Our target is a YfcL family protein from Gammaproteobacteria, with this sequence: MTAKILTDLYQYFDSILEQDDADILFASSYIRGFIAVEAVAFGDDEQVLSVELYQQVSDKMSAAKAELTPQDITIVVNFWQQLKDYFKC

Our starting binder is a nanobody, with this sequence: QVQLQESGGGLVQPGGSLRLSCAASGFTFSDYYMYWVRQAPEKGLEWVSTISPKGGYTYYKESVKGRFTVSRDNAKNTLYLQMNSLKPEDAAQYYCATFPYSGGRPRTAYRGQGTQVTVSS

Predicted complex (target, then binder):
Amino acid sequence: MTAKILTDLYQYFDSILEQDDADILFASSYIRGFIAVEAVAFGDDEQVLSVELYQQVSDKMSAAKAELTPQDITIVVNFWQQLKDYFKC
Amino acid sequence: QVQLQESGGGLVQPGGSLRLSCAASGFTFSDYYMYWVRQAPEKGLEWVSTISPKGGYTYYKESVKGRFTVSRDNAKNTLYLQMNSLKPEDAAQYYCATFPYSGGRPRTAYRGQGTQVTVSS
Repeated sequence: MTAKILTDLYQYFDSILEQDDADILFASSYIRGFIAVEAVAFGDDEQVLSVELYQQVSDKMSAAKAELTPQDITIVVNFWQQLKDYFKC
Repeated sequence: QVQLQESGGGLVQPGGSLRLSCAASGFTFSDYYMYWVRQAPEKGLEWVSTISPKGGYTYYKESVKGRFTVSRDNAKNTLYLQMNSLKPEDAAQYYCATFPYSGGRPRTAYRGQGTQVTVSS
């Protein structure tokens, strides 16, 4: 796979807004908030998505899990793992 | 039955302000993440903002950060979006959205009919 930039991921998330899959809508919307906060330390929207960013977002989501049910945690974790290929060194 | 009703849109000049409201019913509002999305004529749906169930975490699209503020009043089952320093590119139909789950069933996506924001010089 070619390297992805942050804009590519945001475009993918926007495309999900048109779909009728509520689990993926929830997961992408939830994760996008964390990415928007953590990505600032790594550059602008044209930054290449890095393993370091993936790890930082993972840590922050884990720390915030108190506002999610176990079912929601599972949905978010599964979707987040599917996005791992976007984040390459 | 889940219902979301947006209001507060209108016509403003660039630099102006609007406060959008979203009245929610038919679910336990305080248990769910709430979202603002928008749709401009030349774009598909676009995420704007997210707020956590207790209101402790807020997230914004980069182009609106510092100008828009999402908030919620869980006692009144109402979501808000304060929009300051409005720009022509902010003109869109604005929707609130949520994805409640119902114990063991897949989530269902809900959004209201939207409220129109127009920014013209």

The site is mostly helical. On the target, Leu17, Leu25, Phe26, Tyr30 and Val37 offer a largely hydrophobic surface, with the acidic Asp72 and a loop from Ala66 to Leu68 nearby. The nanobody meets it with part of its framework and all three binding loops, CDR1, CDR2 and CDR3. Numbering is sequential along each chain and follows no antibody scheme.

Every structure and every effect on binding here is predicted by computer, not measured. Each candidate makes its substitutions in the running best nanobody, initially the starting design.

## Candidate 1: positions 59 and 107

We begin with tyrosine 59 to valine and arginine 107 to tyrosine, and one would expect this variant to bind far more weakly than the start. In CDR2, Tyr59 lies against the target's Gly33 and Val37. In CDR3, Arg107 rests on the target's Ala22 and Phe26 and forms a salt bridge with Asp72. With both replaced, the nanobody cannot be placed reliably, and we cannot apportion the blame.

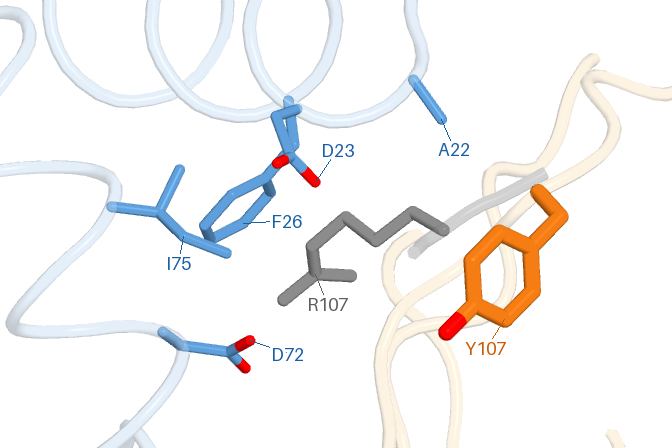
Arginine 107 to tyrosine, with the old side chain gray, the new one orange, and target residues including Ala22, Phe26 and Asp72 blue. Each close-up shows one of several predicted models, with close polar atoms joined by dashes; the discussion ignores those that don't recur across predictions.

## Candidate 2: position 59

Upon changing tyrosine 59 to histidine, the complex is predicted to form less readily. No dependable arrangement emerges, so we reason from the old contacts. The target's Gly33 has no side chain and leaves room for a broad ring, which the smaller, more polar histidine may fill poorly.

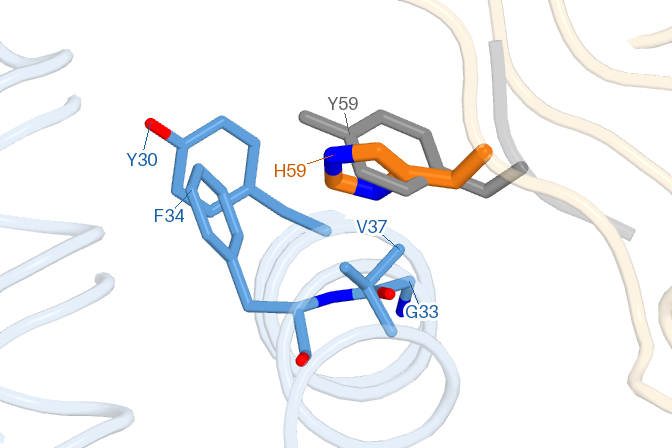
Tyrosine 59 to histidine, beside the target's Tyr30, Gly33, Phe34 and Val37.

## Candidate 3: positions 56 and 108

It seems that glycine 56 to aspartate with threonine 108 to serine is about inconsequential for predicted binding. Position 56 in CDR2 has no lasting contact either way, and both residues at 108 in CDR3 only graze the target's Ala22. We keep the starting design.

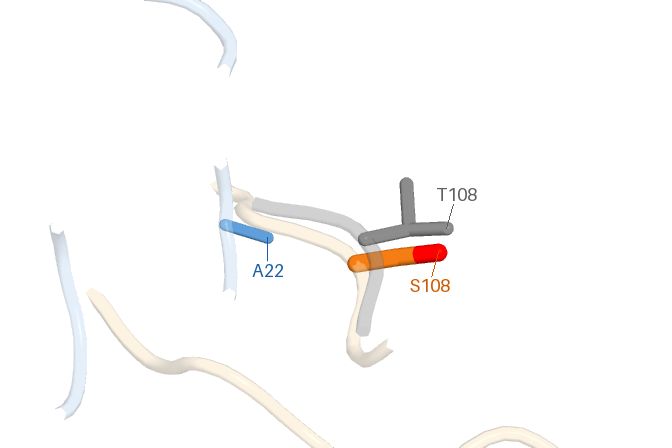
Threonine 108 to serine, near the target's Ala22.

## Candidate 4: positions 54 and 57

Lysine 54 to serine with tyrosine 57 to glutamate, both in CDR2, is computed to be favorable for binding. Lys54 has no steady partner, whereas Ser54 hydrogen-bonds to the target's Glu67 through both backbone and side chain. Glu57 brings a like charge near that same glutamate, which Tyr57 only brushes, and the binder's Glu46 now sits near the target's Asp14. The new bonds plausibly outweigh these repulsions, though neither substitution is tested alone. Both enter the running best.

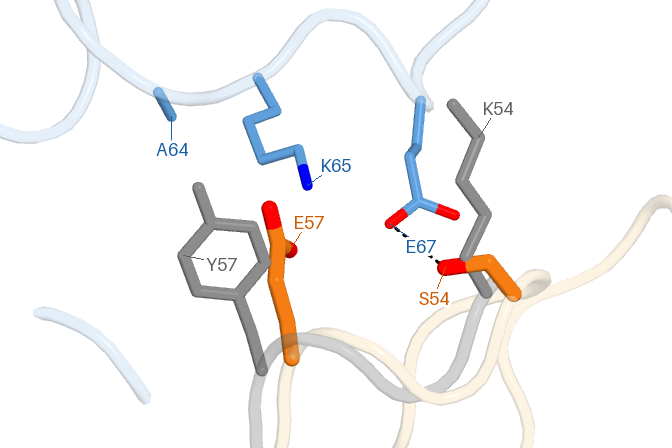
Lysine 54 to serine and tyrosine 57 to glutamate, with the target's Ala64, Lys65 and Glu67.

## Candidate 5: position 107

One would expect the arginine 107 to tyrosine variant to bind far more weakly than the running best. This time the substitution stands alone, and it suffices to leave the binding geometry uncertain. Tyrosine might offer packing to the target's Ala22 and Phe26, but it has no positive charge for Asp72, a likely reason for the loss.

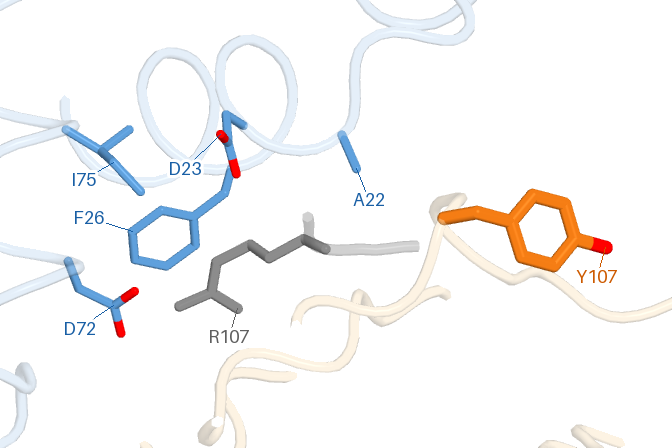
Arginine 107 to tyrosine, overlaid on the earlier pose near the target's Ala22, Phe26 and Asp72.

## Candidate 6: position 53

Upon changing proline 53 to tryptophan, the modelled complex forms far less readily. In the running best, this CDR2 proline nestles against the target's Glu67; the variant has no trustworthy placement. Proline is compact and restricts the backbone, so a bulky replacement could both crowd the site and reshape the loop.

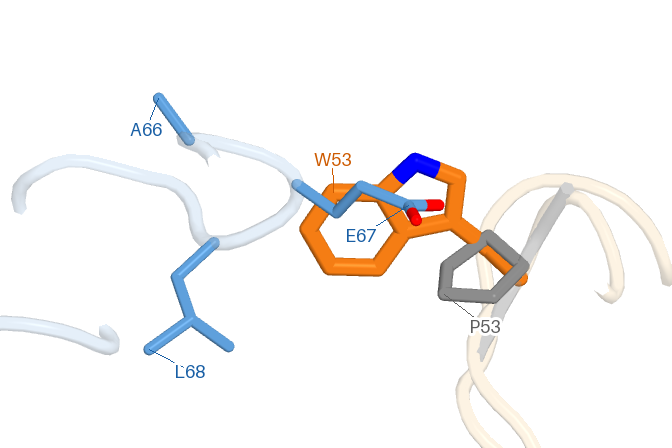
Proline 53 to tryptophan, overlaid on the earlier pose beside the target's Ala66, Glu67 and Leu68.

## Candidate 7: positions 33 and 105

It seems that tyrosine 33 to isoleucine with arginine 105 to asparagine is unfavorable to predicted binding. Tyr33 in CDR1 reaches the target's Tyr30, Glu67 and Leu68, while isoleucine reaches only Tyr30. The binder's Ser52 and Pro53 also let go of Glu67. Position 105 in CDR3 has no stable contact before or after, so suspicion falls on position 33, without proof.

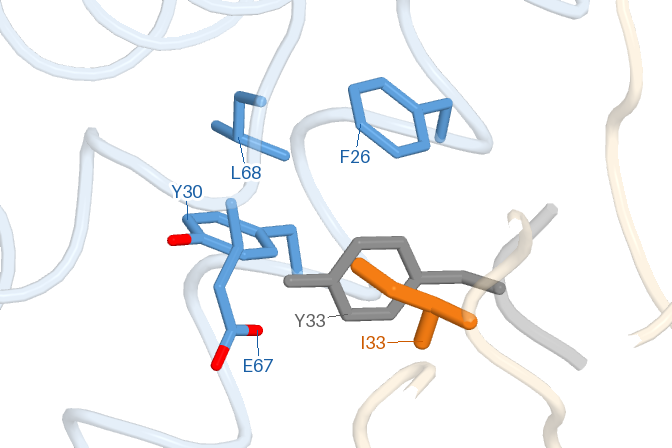
Tyrosine 33 to isoleucine, among the target's Phe26, Tyr30, Glu67 and Leu68.

## Candidate 8: positions 59 and 107

Tyrosine 59 to histidine with arginine 107 to phenylalanine is predicted to be strongly unfavorable for binding. The pair removes the tyrosine covering the target's Gly33 and Val37 along with the charge that meets Asp72. We get no credible picture of the new contacts, but the result agrees with the single substitutions at these positions.

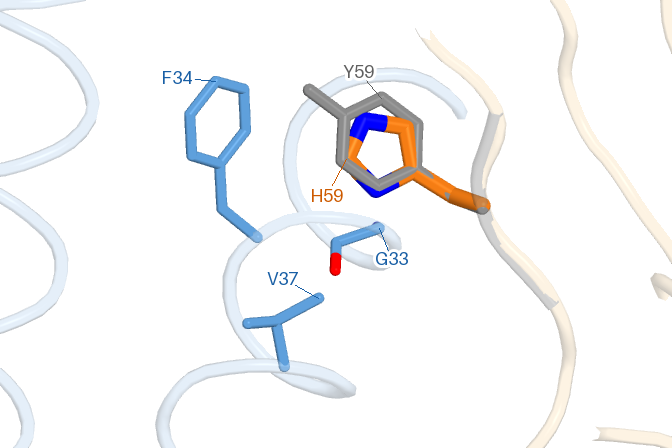
Tyrosine 59 to histidine, overlaid on the earlier pose by the target's Gly33, Phe34 and Val37.

## Candidate 9: position 33

One would expect the tyrosine 33 to leucine variant to bind more weakly than the running best. Like isoleucine, leucine keeps the target's Tyr30 but loses Glu67 and Leu68, and the hydrogen bonds from the binder's Ser52 and Ser54 to Glu67 vanish. Tyrosine's longer reach may help hold the target's loop where CDR2 can engage it.

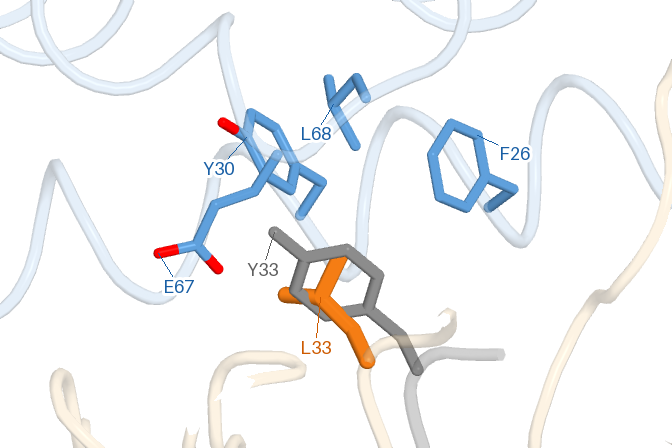
Tyrosine 33 to leucine, among the target's Phe26, Tyr30, Glu67 and Leu68.

## Candidate 10: position 52

Upon changing serine 52 to lysine, the complex is predicted to form less readily. A positive charge near the target's Glu67 sounds attractive, yet lysine gives up serine's hydrogen bond to it and finds no steady partner. The nanobody shifts, gaining some CDR3 packing while Tyr33, Pro53 and Ser54 each lose a contact with the target's loop. Lysine is probably too long for this spot.

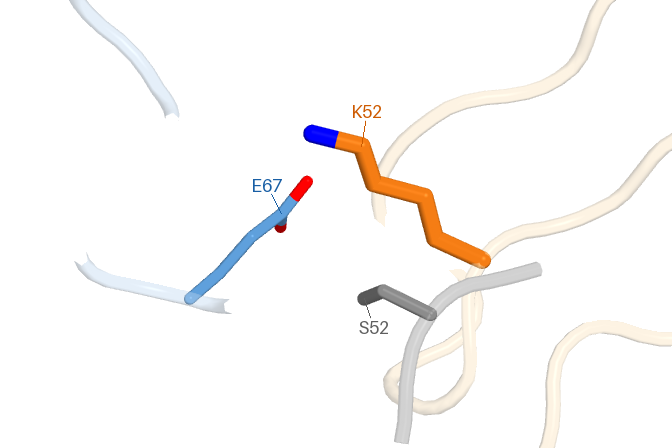
Serine 52 to lysine, near the target's Glu67.

## Candidate 11: position 35

It seems that tyrosine 35 to leucine, placed in the running best, is favorable to predicted binding. Either residue at this CDR1 position sits against the target's Ser29. With leucine, however, the binder's Tyr33 also reaches the target's Phe26, and its Glu46 is no longer close to the target's Asp14. A smaller side chain may let the surfaces settle together. We carry Leu35 forward.

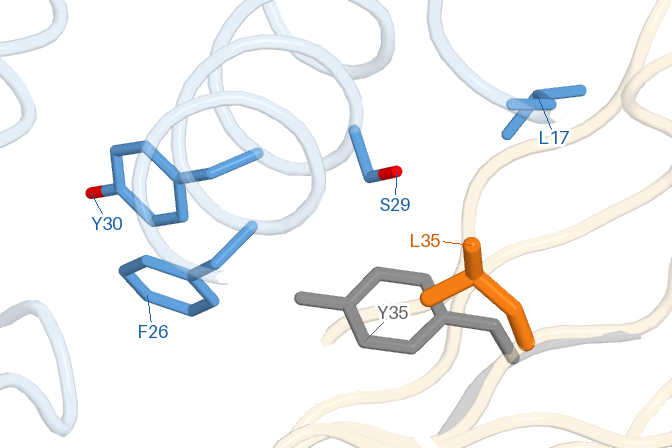
Tyrosine 35 to leucine, with the target's Leu17, Phe26, Ser29 and Tyr30.

## Candidate 12: position 99

Phenylalanine 99 to methionine is computed to be very unfavorable for binding. The contacts do not explain this: methionine in CDR3 still touches the target's Leu25 and Phe26, and adds Ala22. Perhaps a rigid, flat ring fits this patch in a way that a flexible chain cannot.

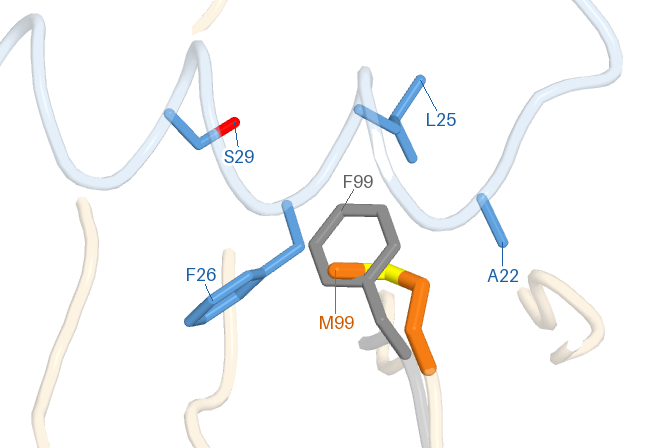
Phenylalanine 99 to methionine, against the target's Ala22, Leu25, Phe26 and Ser29.

## Candidate 13: position 53

One would expect the proline 53 to histidine variant to bind much more weakly than the running best. Histidine stays against the target's Glu67 and even hydrogen-bonds to its backbone, but the binder's Ser54 loses its own backbone bond to that residue. As with tryptophan, the cost may lie in a loop shape that depends on proline.

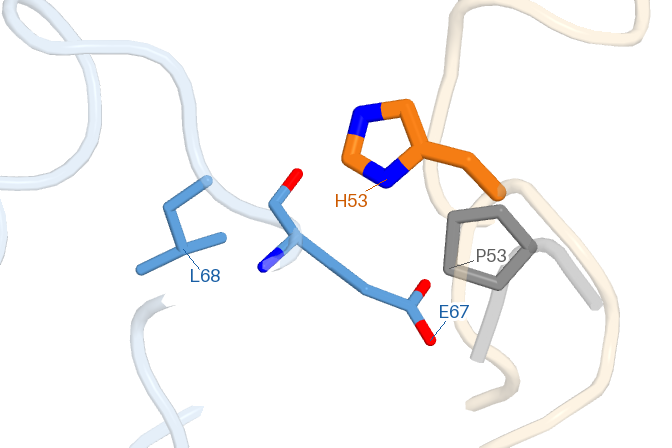
Proline 53 to histidine, beside the target's Glu67 and Leu68.

## Candidate 14: positions 53 and 54

Upon changing proline 53 to leucine and serine 54 to tyrosine, the modelled complex forms far less readily. Two small residues that hold the target's Glu67 give way to larger ones, and no convincing docking remains. Crowding of this turn is a reasonable guess, although we cannot separate the two effects.

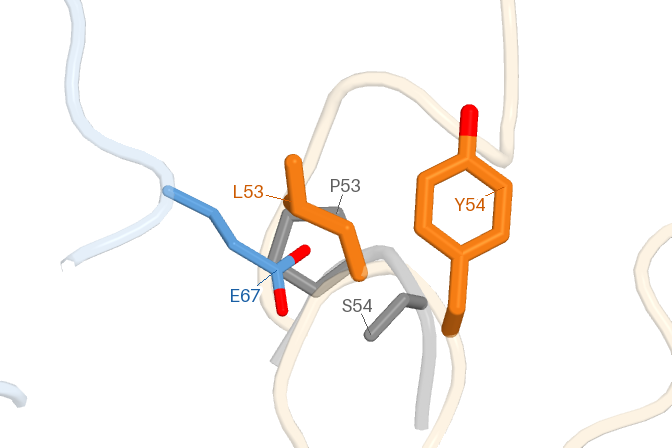
Proline 53 to leucine and serine 54 to tyrosine, overlaid on the earlier pose at the target's Glu67.

## Candidate 15: position 50

It seems that threonine 50 to asparagine is favorable to predicted binding. Threonine in CDR2 only skims the target's Ser29, whereas asparagine hydrogen-bonds to its backbone, presumably because the amide extends farther. The framework's Trp47 also gains contact with the target's Gly33. Asn50 joins the running best.

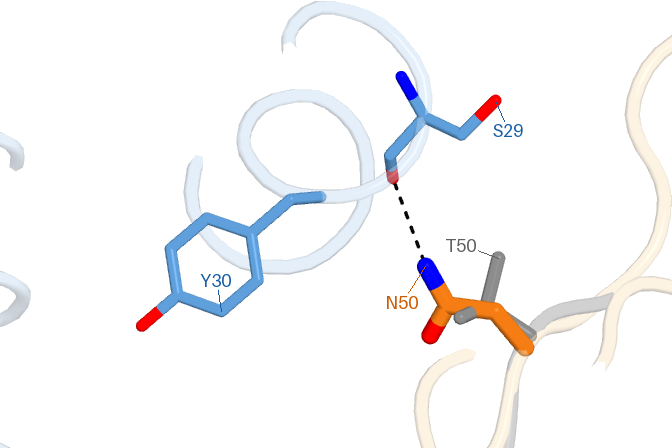
Threonine 50 to asparagine, by the target's Ser29 and Tyr30.

## Candidate 16: positions 35 and 59

Leucine 35 to glutamine with tyrosine 59 to leucine is predicted to be strongly unfavorable for binding. Gln35 trades packing against the target's Ser29 for a hydrogen bond, while Leu59 keeps the target's Gly33 and Phe34 but misses Val37. Burying a polar amide could be costly, as could losing the ring; this pair cannot tell us which.

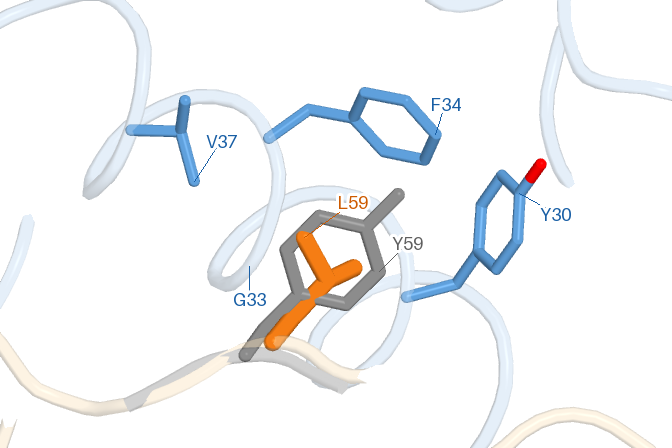
Tyrosine 59 to leucine, beside the target's Tyr30, Gly33, Phe34 and Val37.

## Candidate 17: positions 106 and 108

With proline 106 to threonine and threonine 108 to serine, one would expect tighter binding than with the running best. Position 106 still has no steady contact, and 108 still just brushes the target's Ala22. Nearby, though, the backbone of the binder's Arg105 gains a hydrogen bond to the target's Gln71, suggesting that CDR3 adjusts. Ser108 appeared in an earlier neutral pair, which hints that removing proline matters, but the background differs. We keep both.

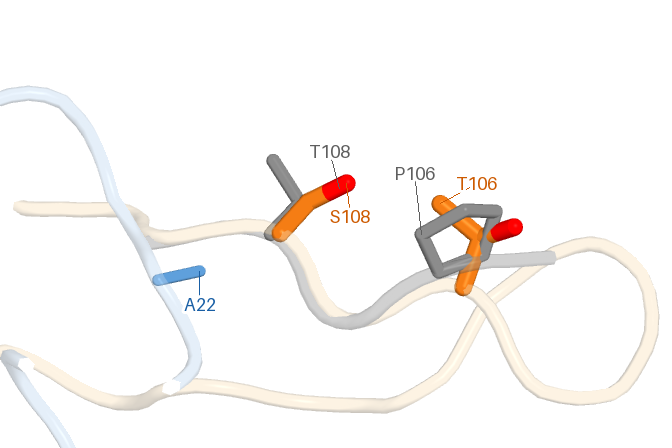
Proline 106 to threonine and threonine 108 to serine, with the target's Ala22.

## Candidate 18: positions 59 and 107

Upon changing tyrosine 59 to phenylalanine and arginine 107 to isoleucine, the complex is predicted to form far less readily. Arg107 by now bridges to both Asp23 and Asp72 of the target, which isoleucine cannot do. Phenylalanine preserves the ring at 59, but with two substitutions and an unresolved placement, the value of tyrosine's hydroxyl stays unknown.

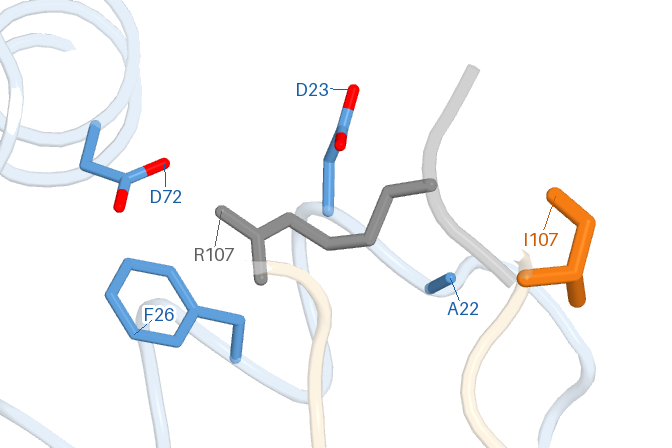
Arginine 107 to isoleucine, overlaid on the earlier pose by the target's Ala22, Asp23, Phe26 and Asp72.

## Candidate 19: positions 57 and 99

It seems that glutamate 57 to tyrosine with phenylalanine 99 to valine is very unfavorable to predicted binding. Where Glu57 hardly meets the target's Ala66, Tyr57 leans on its Lys65 and bonds to that backbone. Val99 keeps the target's Leu25 and Phe26 and adds Ala22. Elsewhere, the binder's Tyr33 loses the target's Leu68, and Arg107 loses its bridge to Asp23. The methionine result makes the missing ring at 99 the likelier cause.

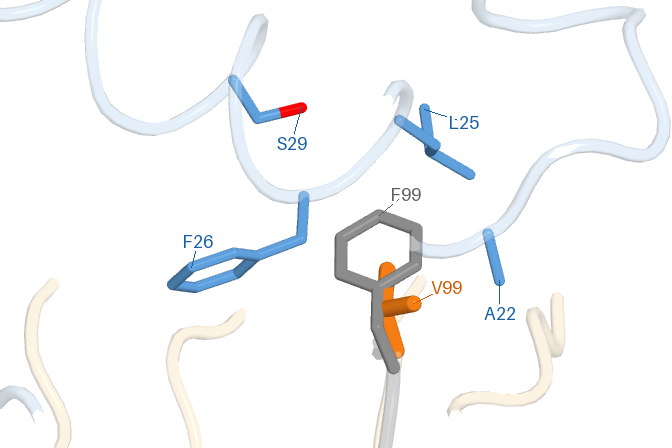
Phenylalanine 99 to valine, against the target's Ala22, Leu25, Phe26 and Ser29.

## What this target wants

The overall best is candidate 17, predicted to bind far better than the start. It carries Leu35, Asn50, Ser54, Glu57, Thr106 and Ser108, and reads: QVQLQESGGGLVQPGGSLRLSCAASGFTFSDYYMLWVRQAPEKGLEWVSNISPSGGETYYKESVKGRFTVSRDNAKNTLYLQMNSLKPEDAAQYYCATFPYSGGRTRSAYRGQGTQVTVSS

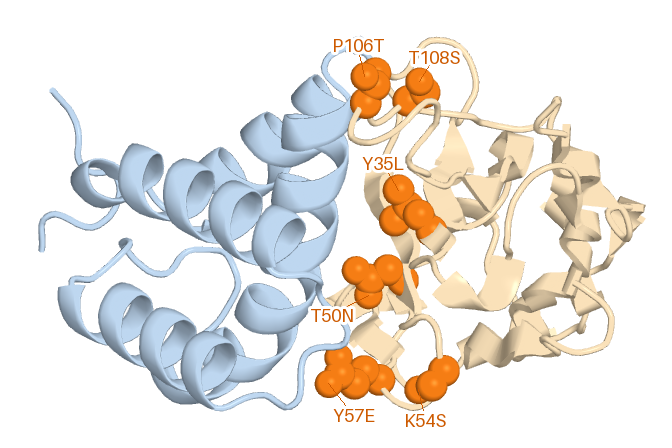
The final complex, with the target pale blue, the binder pale orange, and side chains that differ from the start as orange spheres.

The predictions favor aromatic binder residues along the target's helices: Phe99 on Leu25 and Phe26, Tyr59 over Gly33 and Val37, and Tyr33 spanning Phe26, Tyr30 and the loop's Leu68. They favor arginine at 107 for the target's Asp23 and Asp72, with Tyr101 and Arg105 bonding to its Gln71. Around the target's Glu67 they prefer a compact turn of Ser52, Pro53 and Ser54, and at its Ser29, leucine at 35 and asparagine at 50. The framework's Val37, Leu45 and Trp47 add packing, though no candidate tests them.

The predictions disfavor swapping those aromatic rings for nonaromatic chains, removing the charge at 107, and putting larger residues at 52 or 53, even when the replacement offers an extra contact or an apparently complementary charge.